Client: This site is mostly helical, with greasy side chains lying among charged and polar ones. How can a nanobody bury the greasy ones while still finding partners for the rest? The target is a bacterial recombinase, or possibly one domain of it.

Target sequence: MAKKPNKATKELYKKAVNFGCVVCKLHMGVYTEPCIHHLTGAGMGKKSDKIIPLCHTHHQGIEGIHHIGTKKWEKKFGSQSDLAQYFLAQD

Starting nanobody: QVQLVESGGGSVQAGGSLRLSCAASGSIARFLYMGWFRQAPGKEREGVAALNTVSRSTYYADSVKGRFTVSLDNAKNTVYLQMNSLKPEDTALYYCAALRGYSPRPDDPSKYEYWGQGTQVTVSA

The predicted pose of the binder on its target:
Amino acid sequence: MAKKPNKATKELYKKAVNFGCVVCKLHMGVYTEPCIHHLTGAGMGKKSDKIIPLCHTHHQGIEGIHHIGTKKWEKKFGSQSDLAQYFLAQD
Amino acid sequence: QVQLVESGGGSVQAGGSLRLSCAASGSIARFLYMGWFRQAPGKEREGVAALNTVSRSTYYADSVKGRFTVSLDNAKNTVYLQMNSLKPEDTALYYCAALRGYSPRPDDPSKYEYWGQGTQVTVSA
């Protein structure tokens, strides 16, 4: 039986949708409808805390982390960890 | 609430170097930009350098390019301003400031939300 998202997780996802794509916000200052991206990479034992909102372009599209790969993407847009820390720290 | 505390100011002869530090009392993760500003007596506060904490991109005023370097140590919650080849014109009260959101003008002091008390830099001829 899959775990139901608790209240904190639901609030986090609502926050992510309201914030918009973190790359679009940080690079252009604009809202773009996001998907929830769970951080990827070596040895991630804390995935439940670590999300960032990414639009299609920056998630799976031509500039997306799942398209161009983690290393190239992070060099271009910033580390997933820094983006997550920034996003989570917002009210 | 976040407090920013500058240190490292002082007096130096022209051509000398100083390193300013800005320690944050809390995590700097919420801030997109950390900036250095300065104000000489009788003048408006002006942007000197700024750093995007996520992309690591930097801004420098033309008057300090090549001489000043802004950097970030996340582990210490501290932003630095390395000032080399100092000139008498660099004499000012230097402020650290922080901004949570995007700005197309990270050199614009009116955009910044949190400010330190300032540290004096005096450069003698």

Consultant: The structures and the changes in binding discussed here are all computed, and none is measured. Numbering runs sequentially along each chain, without an antibody scheme.

In the binder's CDR1, Ala29 rests against target Gln85, Leu32 against Leu26 and Tyr86, and Arg30 against Ala89, with a backbone hydrogen bond to Gln90. In CDR2, Val54 meets target Leu26, Leu83 and Tyr86, while Arg56 forms a salt bridge with Asp82. In CDR3, Arg100 has a backbone hydrogen bond to target Tyr86, and Tyr102 lies along the target from Leu26 to Gly29.

Client: What does Leu32Tyr do in the binder's CDR1?

Consultant: It is predicted to be damaging. Leucine sits against target Leu26 and Tyr86, whereas the tyrosine variant cannot be placed reliably. A rigid ring with a polar tip may fit this nonpolar spot poorly. The starting design remains the current lead.

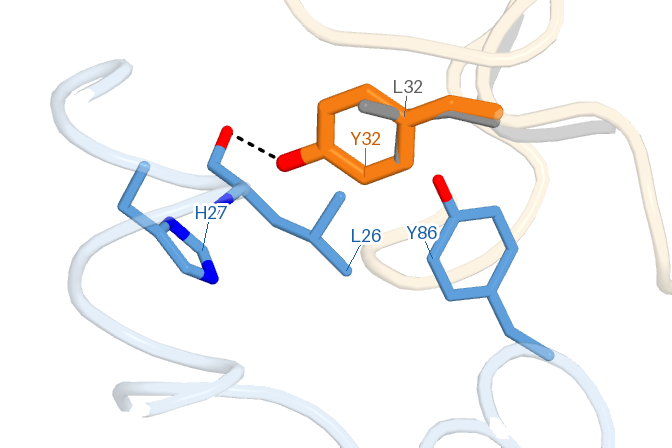
Leu32Tyr near target Leu26, His27 and Tyr86, with the old side chain gray, the new one orange and target residues blue. In every panel, a dashed line is a polar contact in that particular model; the text counts only contacts that most of the models share.

Client: What about Tyr102Arg+Glu113Asp in CDR3?

Consultant: The pair is predicted to be tolerated, with little change. Arg102 gives up most of the tyrosine's spread along the target but still touches Met28 and adds a hydrogen bond to the Leu26 backbone, perhaps an even trade. Binder position 113 has no steady contact either way. Neither mutation is kept.

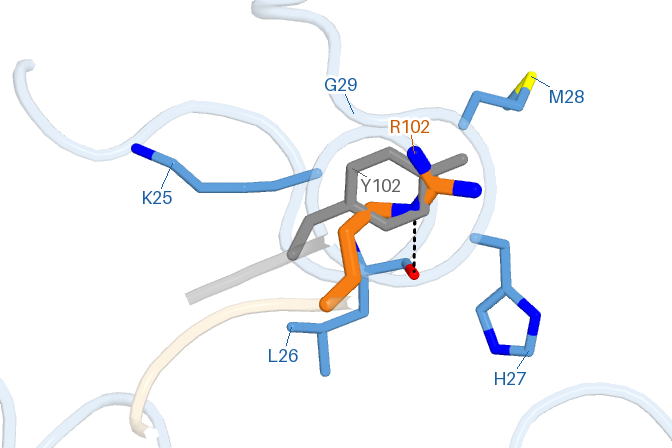
Tyr102Arg beside target residues Lys25 to Gly29.

Client: And Arg100Asn+Tyr102Ile in the same loop?

Consultant: Predicted affinity rises. Where Arg100 offers a backbone hydrogen bond, Asn100 lies against target Tyr86 and hydrogen-bonds to both it and Gln90. A short amide that can donate and accept plausibly suits these neighbours. Ile102 narrows the tyrosine's contact to target Leu26, and binder Asn74 gains a hydrogen bond to Gln85. This variant alone cannot divide the credit, and both mutations enter the current lead.

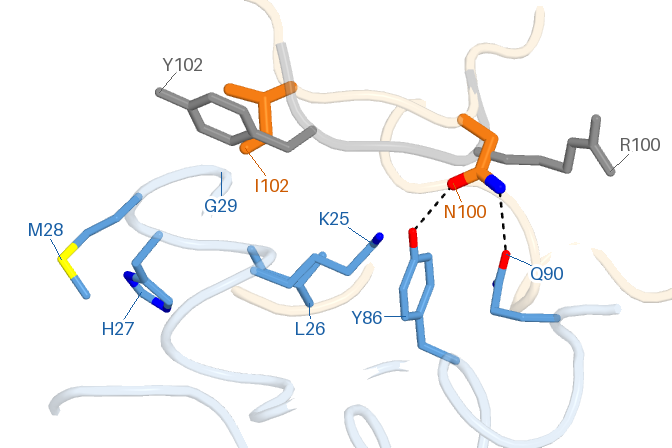
Arg100Asn+Tyr102Ile with target Leu26, Met28, Tyr86 and Gln90.

Client: How does Leu99Val, also in CDR3, compare with that?

Consultant: The predicted effect is strongly negative, and the binding mode becomes uncertain. Binder Leu99 has no steady target contact, so contacts do not explain this. It may support the loop's shape in a way the shorter valine cannot. Leucine stays.

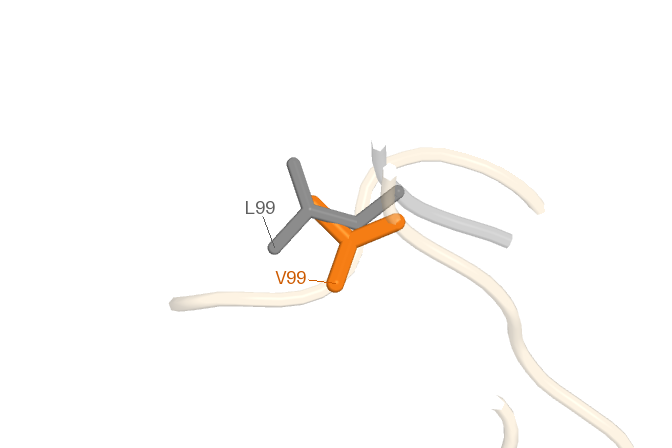
Leu99Val, with no target residue close enough to be drawn.

Client: Suppose Asn100Arg restores the original residue there?

Consultant: Predicted affinity falls. The asparagine's contacts with target Tyr86 and Gln90 give way to just a backbone hydrogen bond to Tyr86, and binder Asn74 loses its bond to Gln85. Because Ile102 is unchanged, this isolates a preference for asparagine over arginine, and Asn100 is retained.

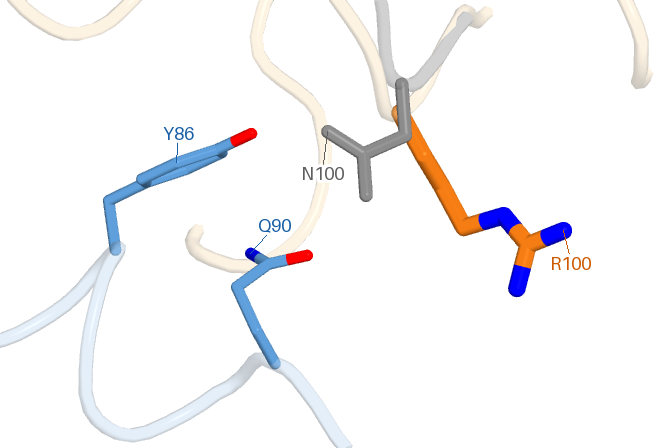
Asn100Arg beside target Tyr86 and Gln90.

Client: What happens with Ile102Pro+Asp108Asn in CDR3?

Consultant: This pair is predicted to be damaging. Pro102 keeps the isoleucine's contact with target Leu26 and adds Gly29, while binder position 108 has no steady contact before or after. No lost contact accounts for the result. Proline's constrained backbone or the removed charge could unsettle the loop, and both mutations are dropped.

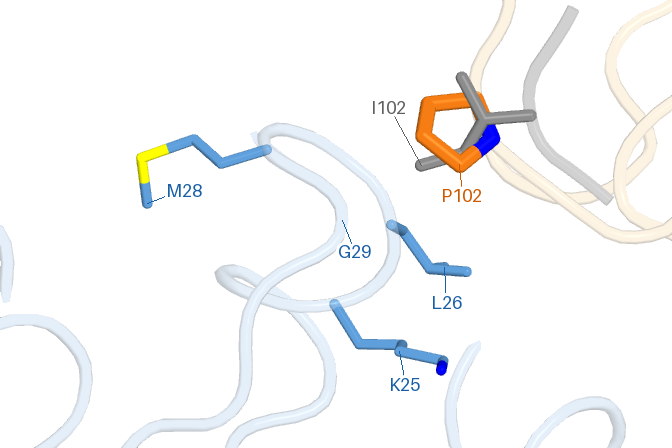
Ile102Pro near target Lys25, Leu26, Met28 and Gly29.

Client: And Phe31Val in CDR1?

Consultant: Its predicted effect is negative. Both residues only graze target Tyr86, but the bond from binder Asn74 to target Gln85 disappears. The ring may help position the nanobody's own loops, and the current lead keeps it.

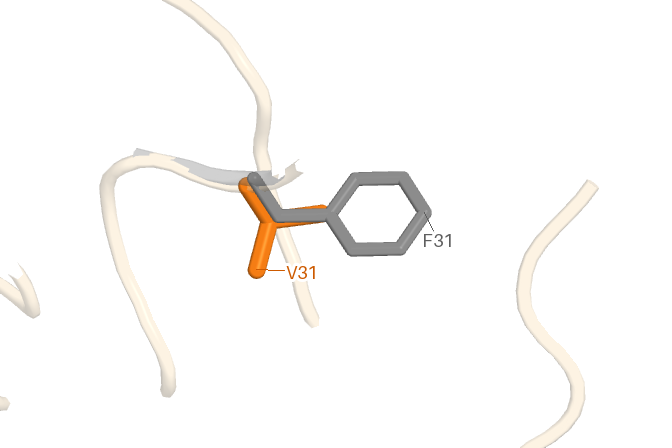
Phe31Val, with no target residue near enough to appear.

Client: What does Asn100Phe give?

Consultant: Predicted affinity falls sharply, and no dependable arrangement emerges. Phenylalanine is bulkier, and its side chain cannot make hydrogen bonds like those linking Asn100 to target Tyr86 and Gln90. Having an aromatic neighbour on the target does not seem to compensate, so asparagine stays.

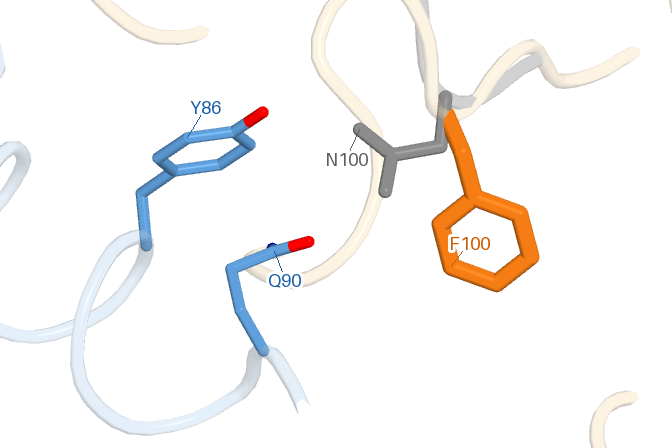
Asn100Phe next to target Tyr86 and Gln90.

Client: How about Ala29Val+Val54Tyr, across CDR1 and CDR2?

Consultant: Together they are predicted to be severely damaging, leaving the complex poorly defined. In the current lead, Ala29 touches target Gln85 and Val54 nestles among Leu26, Leu83 and Tyr86. Tyrosine could crowd that cluster, though the blame cannot be assigned with two changes at once. Neither carries forward.

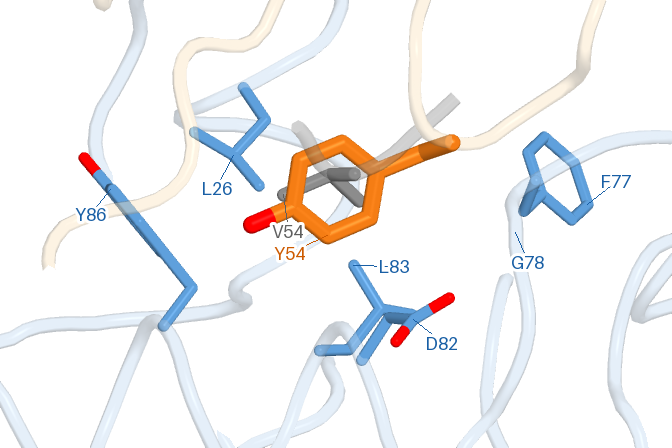
Val54Tyr among target Leu26, Phe77, Asp82, Leu83 and Tyr86.

Client: What about Ala29Tyr alone?

Consultant: This mutation is predicted to be advantageous. Alanine reaches only target Gln85, but tyrosine lies along Asp82, Gln85 and Tyr86, with a hydrogen bond to Asp82 and a backbone one to Gln90. A broad ring with a hydroxyl seems well matched to this partly polar helix face.

Binder Leu32 also regains a contact with Tyr86 that had lapsed. In exchange, binder Arg30 loses its hold on Ala89 and Gln90, and Asn74 its bond to Gln85. Tyr29 joins the current lead.

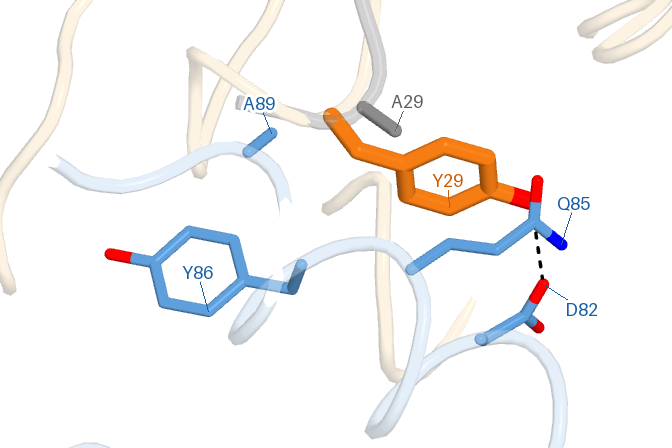
Ala29Tyr alongside target Asp82, Gln85, Tyr86 and Ala89.

Client: And Val54Phe in CDR2?

Consultant: The predicted effect is large and negative, with no trustworthy placement on the target. Phenylalanine is nonpolar like valine, which suggests that the space among target Leu26, Leu83 and Tyr86 selects for size and shape. Valine stays.

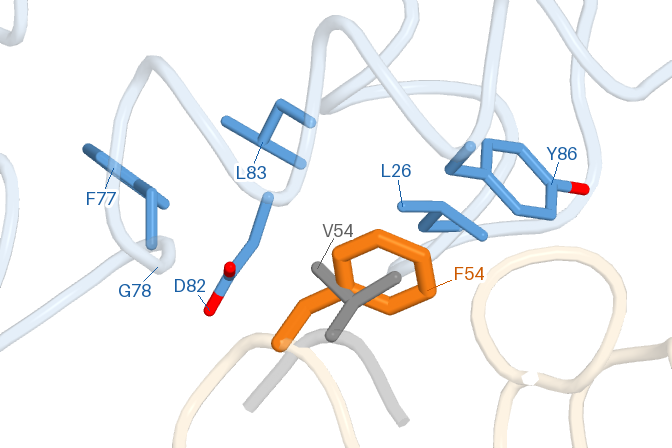
Val54Phe among target Leu26, Phe77, Leu83 and Tyr86.

Client: What comes of Arg30His in CDR1?

Consultant: Predicted affinity falls. In the current lead, Arg30 only brushes target Ala89, Gln90 and Asp91, whereas histidine settles against Ala89, so the contacts offer no clear explanation. Arginine's positive charge may help near the acidic Asp91, and it is kept.

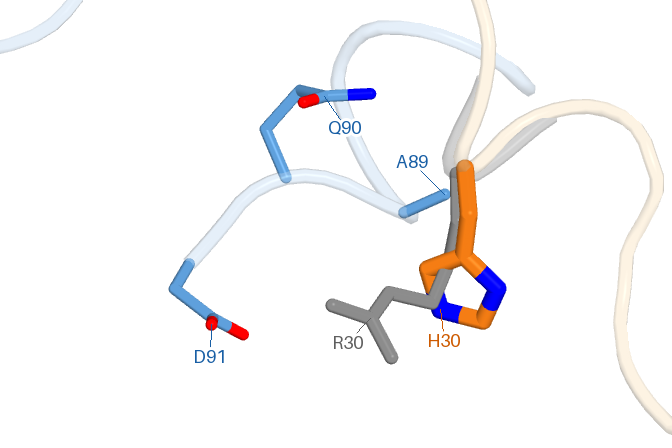
Arg30His near target Ala89, Gln90 and Asp91.

Client: What about Asn100Asp+Ile102Leu in CDR3?

Consultant: They are predicted to be highly damaging, and the fit becomes unreliable. In the current lead, Asn100 hydrogen-bonds to target Tyr86 and Gln90, while Ile102 touches Leu26 and now Met28. Aspartate replaces a hydrogen-bond donor with a negative charge, and leucine moves the side chain's branch point. Either could be responsible, and neither is adopted.

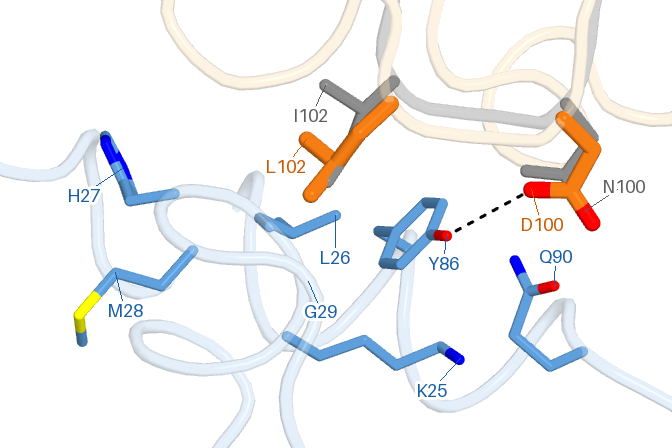
Asn100Asp+Ile102Leu with target Leu26, Met28, Tyr86 and Gln90.

Client: How does Val54Lys fare?

Consultant: Predicted affinity falls steeply, without a credible bound arrangement. Although target Asp82 is nearby, valine's partners are the largely nonpolar Leu26, Leu83 and Tyr86. A long, charged side chain is probably hard to accommodate there, so the current lead stands.

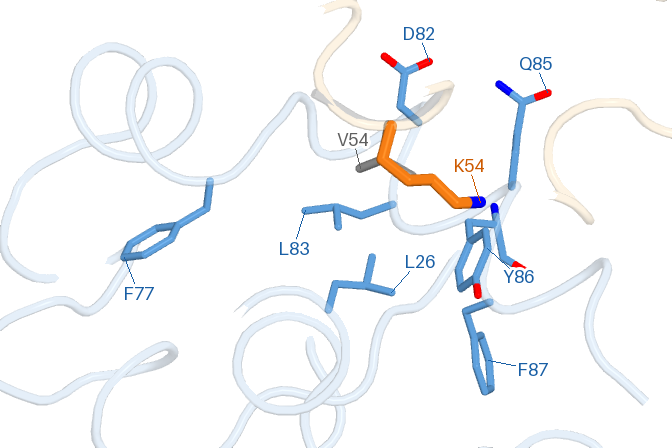
Val54Lys laid onto the earlier design's pose, near target Leu26, Asp82, Leu83 and Tyr86.

Client: And Tyr29Ser+Leu32Ile in CDR1?

Consultant: The predicted effect is heavily negative, and the nanobody's position is left unresolved. Serine keeps a hydroxyl but lacks the ring that spans target Asp82, Gln85 and Tyr86. Isoleucine reshapes the side chain that meets Leu26 and Tyr86. Their separate costs are unknown, and both are discarded.

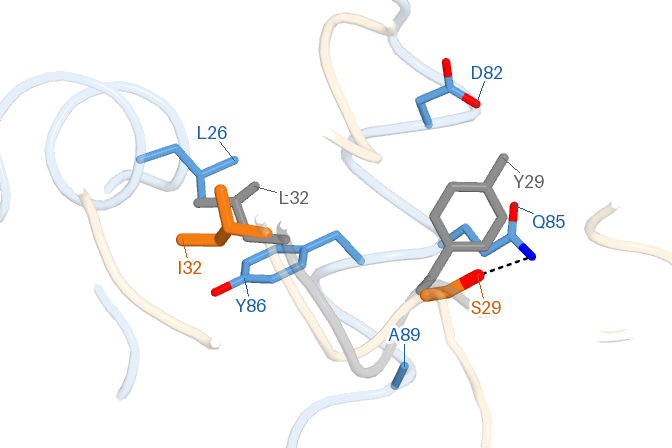
Tyr29Ser+Leu32Ile with target Leu26, Asp82, Gln85 and Tyr86.

Client: What does Ser55Met do in CDR2?

Consultant: Its predicted effect is positive. Serine has no steady target contact, while methionine reaches His27 and Phe77. A flexible, sulfur-containing chain adapts well to aromatic rings, and it probably buries more surface without displacing existing contacts. Met55 becomes part of the current lead.

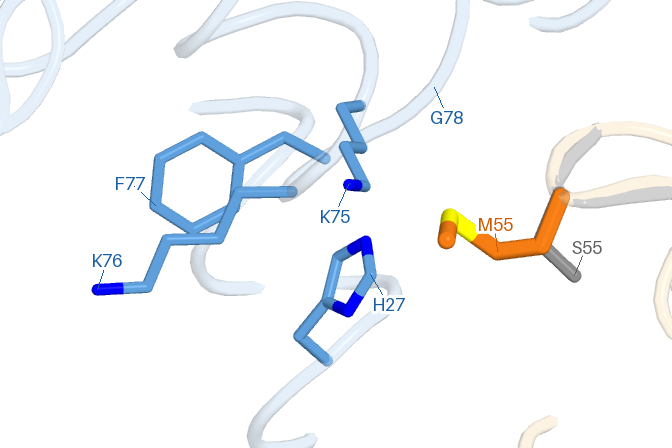
Ser55Met near target His27, Lys76 and Phe77.

Client: And Val54Leu next door?

Consultant: Predicted affinity falls a long way. Leucine still touches target Tyr86 but meets Asp82 in place of Leu26 and Leu83. Binder Tyr29 also loses its contact with Tyr86 and its backbone bond to Gln90. Even one extra carbon, with different branching, appears to push this residue out of the cluster and disturb CDR1. Valine is retained.

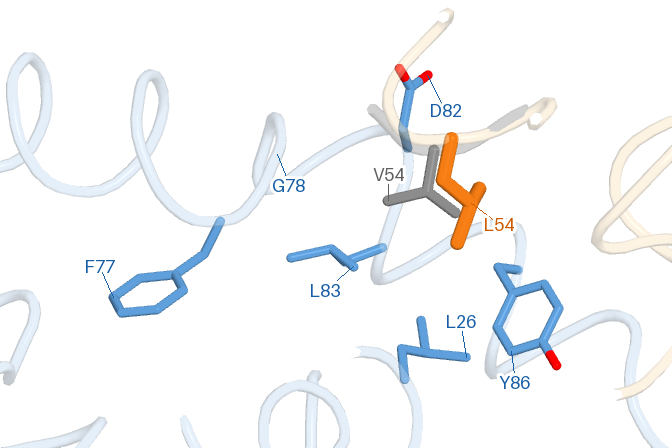
Val54Leu among target Leu26, Asp82, Leu83 and Tyr86.

Client: Which design comes out best overall?

Consultant: The one carrying Ala29Tyr+Ser55Met+Arg100Asn+Tyr102Ile. Its predicted binding is far better than that of the starting design, although confidence in the modelled interface is only moderate.

Final nanobody: QVQLVESGGGSVQAGGSLRLSCAASGSIYRFLYMGWFRQAPGKEREGVAALNTVMRSTYYADSVKGRFTVSLDNAKNTVYLQMNSLKPEDTALYYCAALNGISPRPDDPSKYEYWGQGTQVTVSA

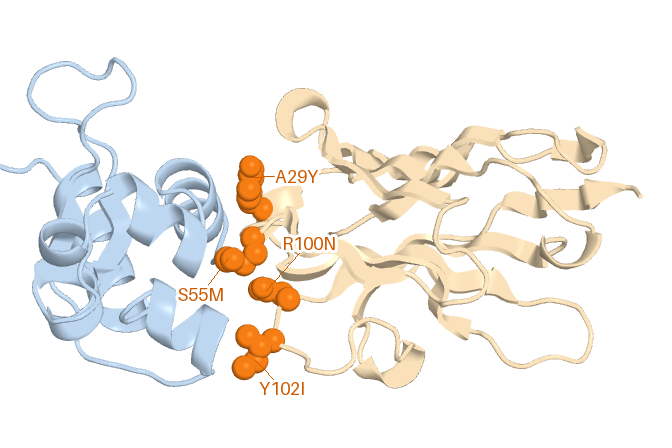
The whole final complex, with the target pale blue, the binder pale orange and side chains that differ from the start as orange spheres.

Client: So what does this target want from a binder?

Consultant: The predictions favor compact nonpolar side chains against target Leu26, Leu83 and Tyr86, with Val54 and Leu32 at the binder's centre. Around them, they favor Tyr29 along the helix bearing Asp82, a small neutral amide at 100 for Tyr86 and Gln90, and a flexible Met55 for His27 and Phe77. Binder Arg56 supplies a salt bridge to Asp82, though no variant tests it. Ile102 covers Leu26, but its own benefit is never isolated.

They disfavor every larger replacement tried at binder position 54, whether aromatic, aliphatic or charged, as well as tyrosine at 32 and arginine or phenylalanine at 100. They also favor leaving Arg30, Phe31 and Leu99 in place, since even residues that scarcely meet the target can be costly to change.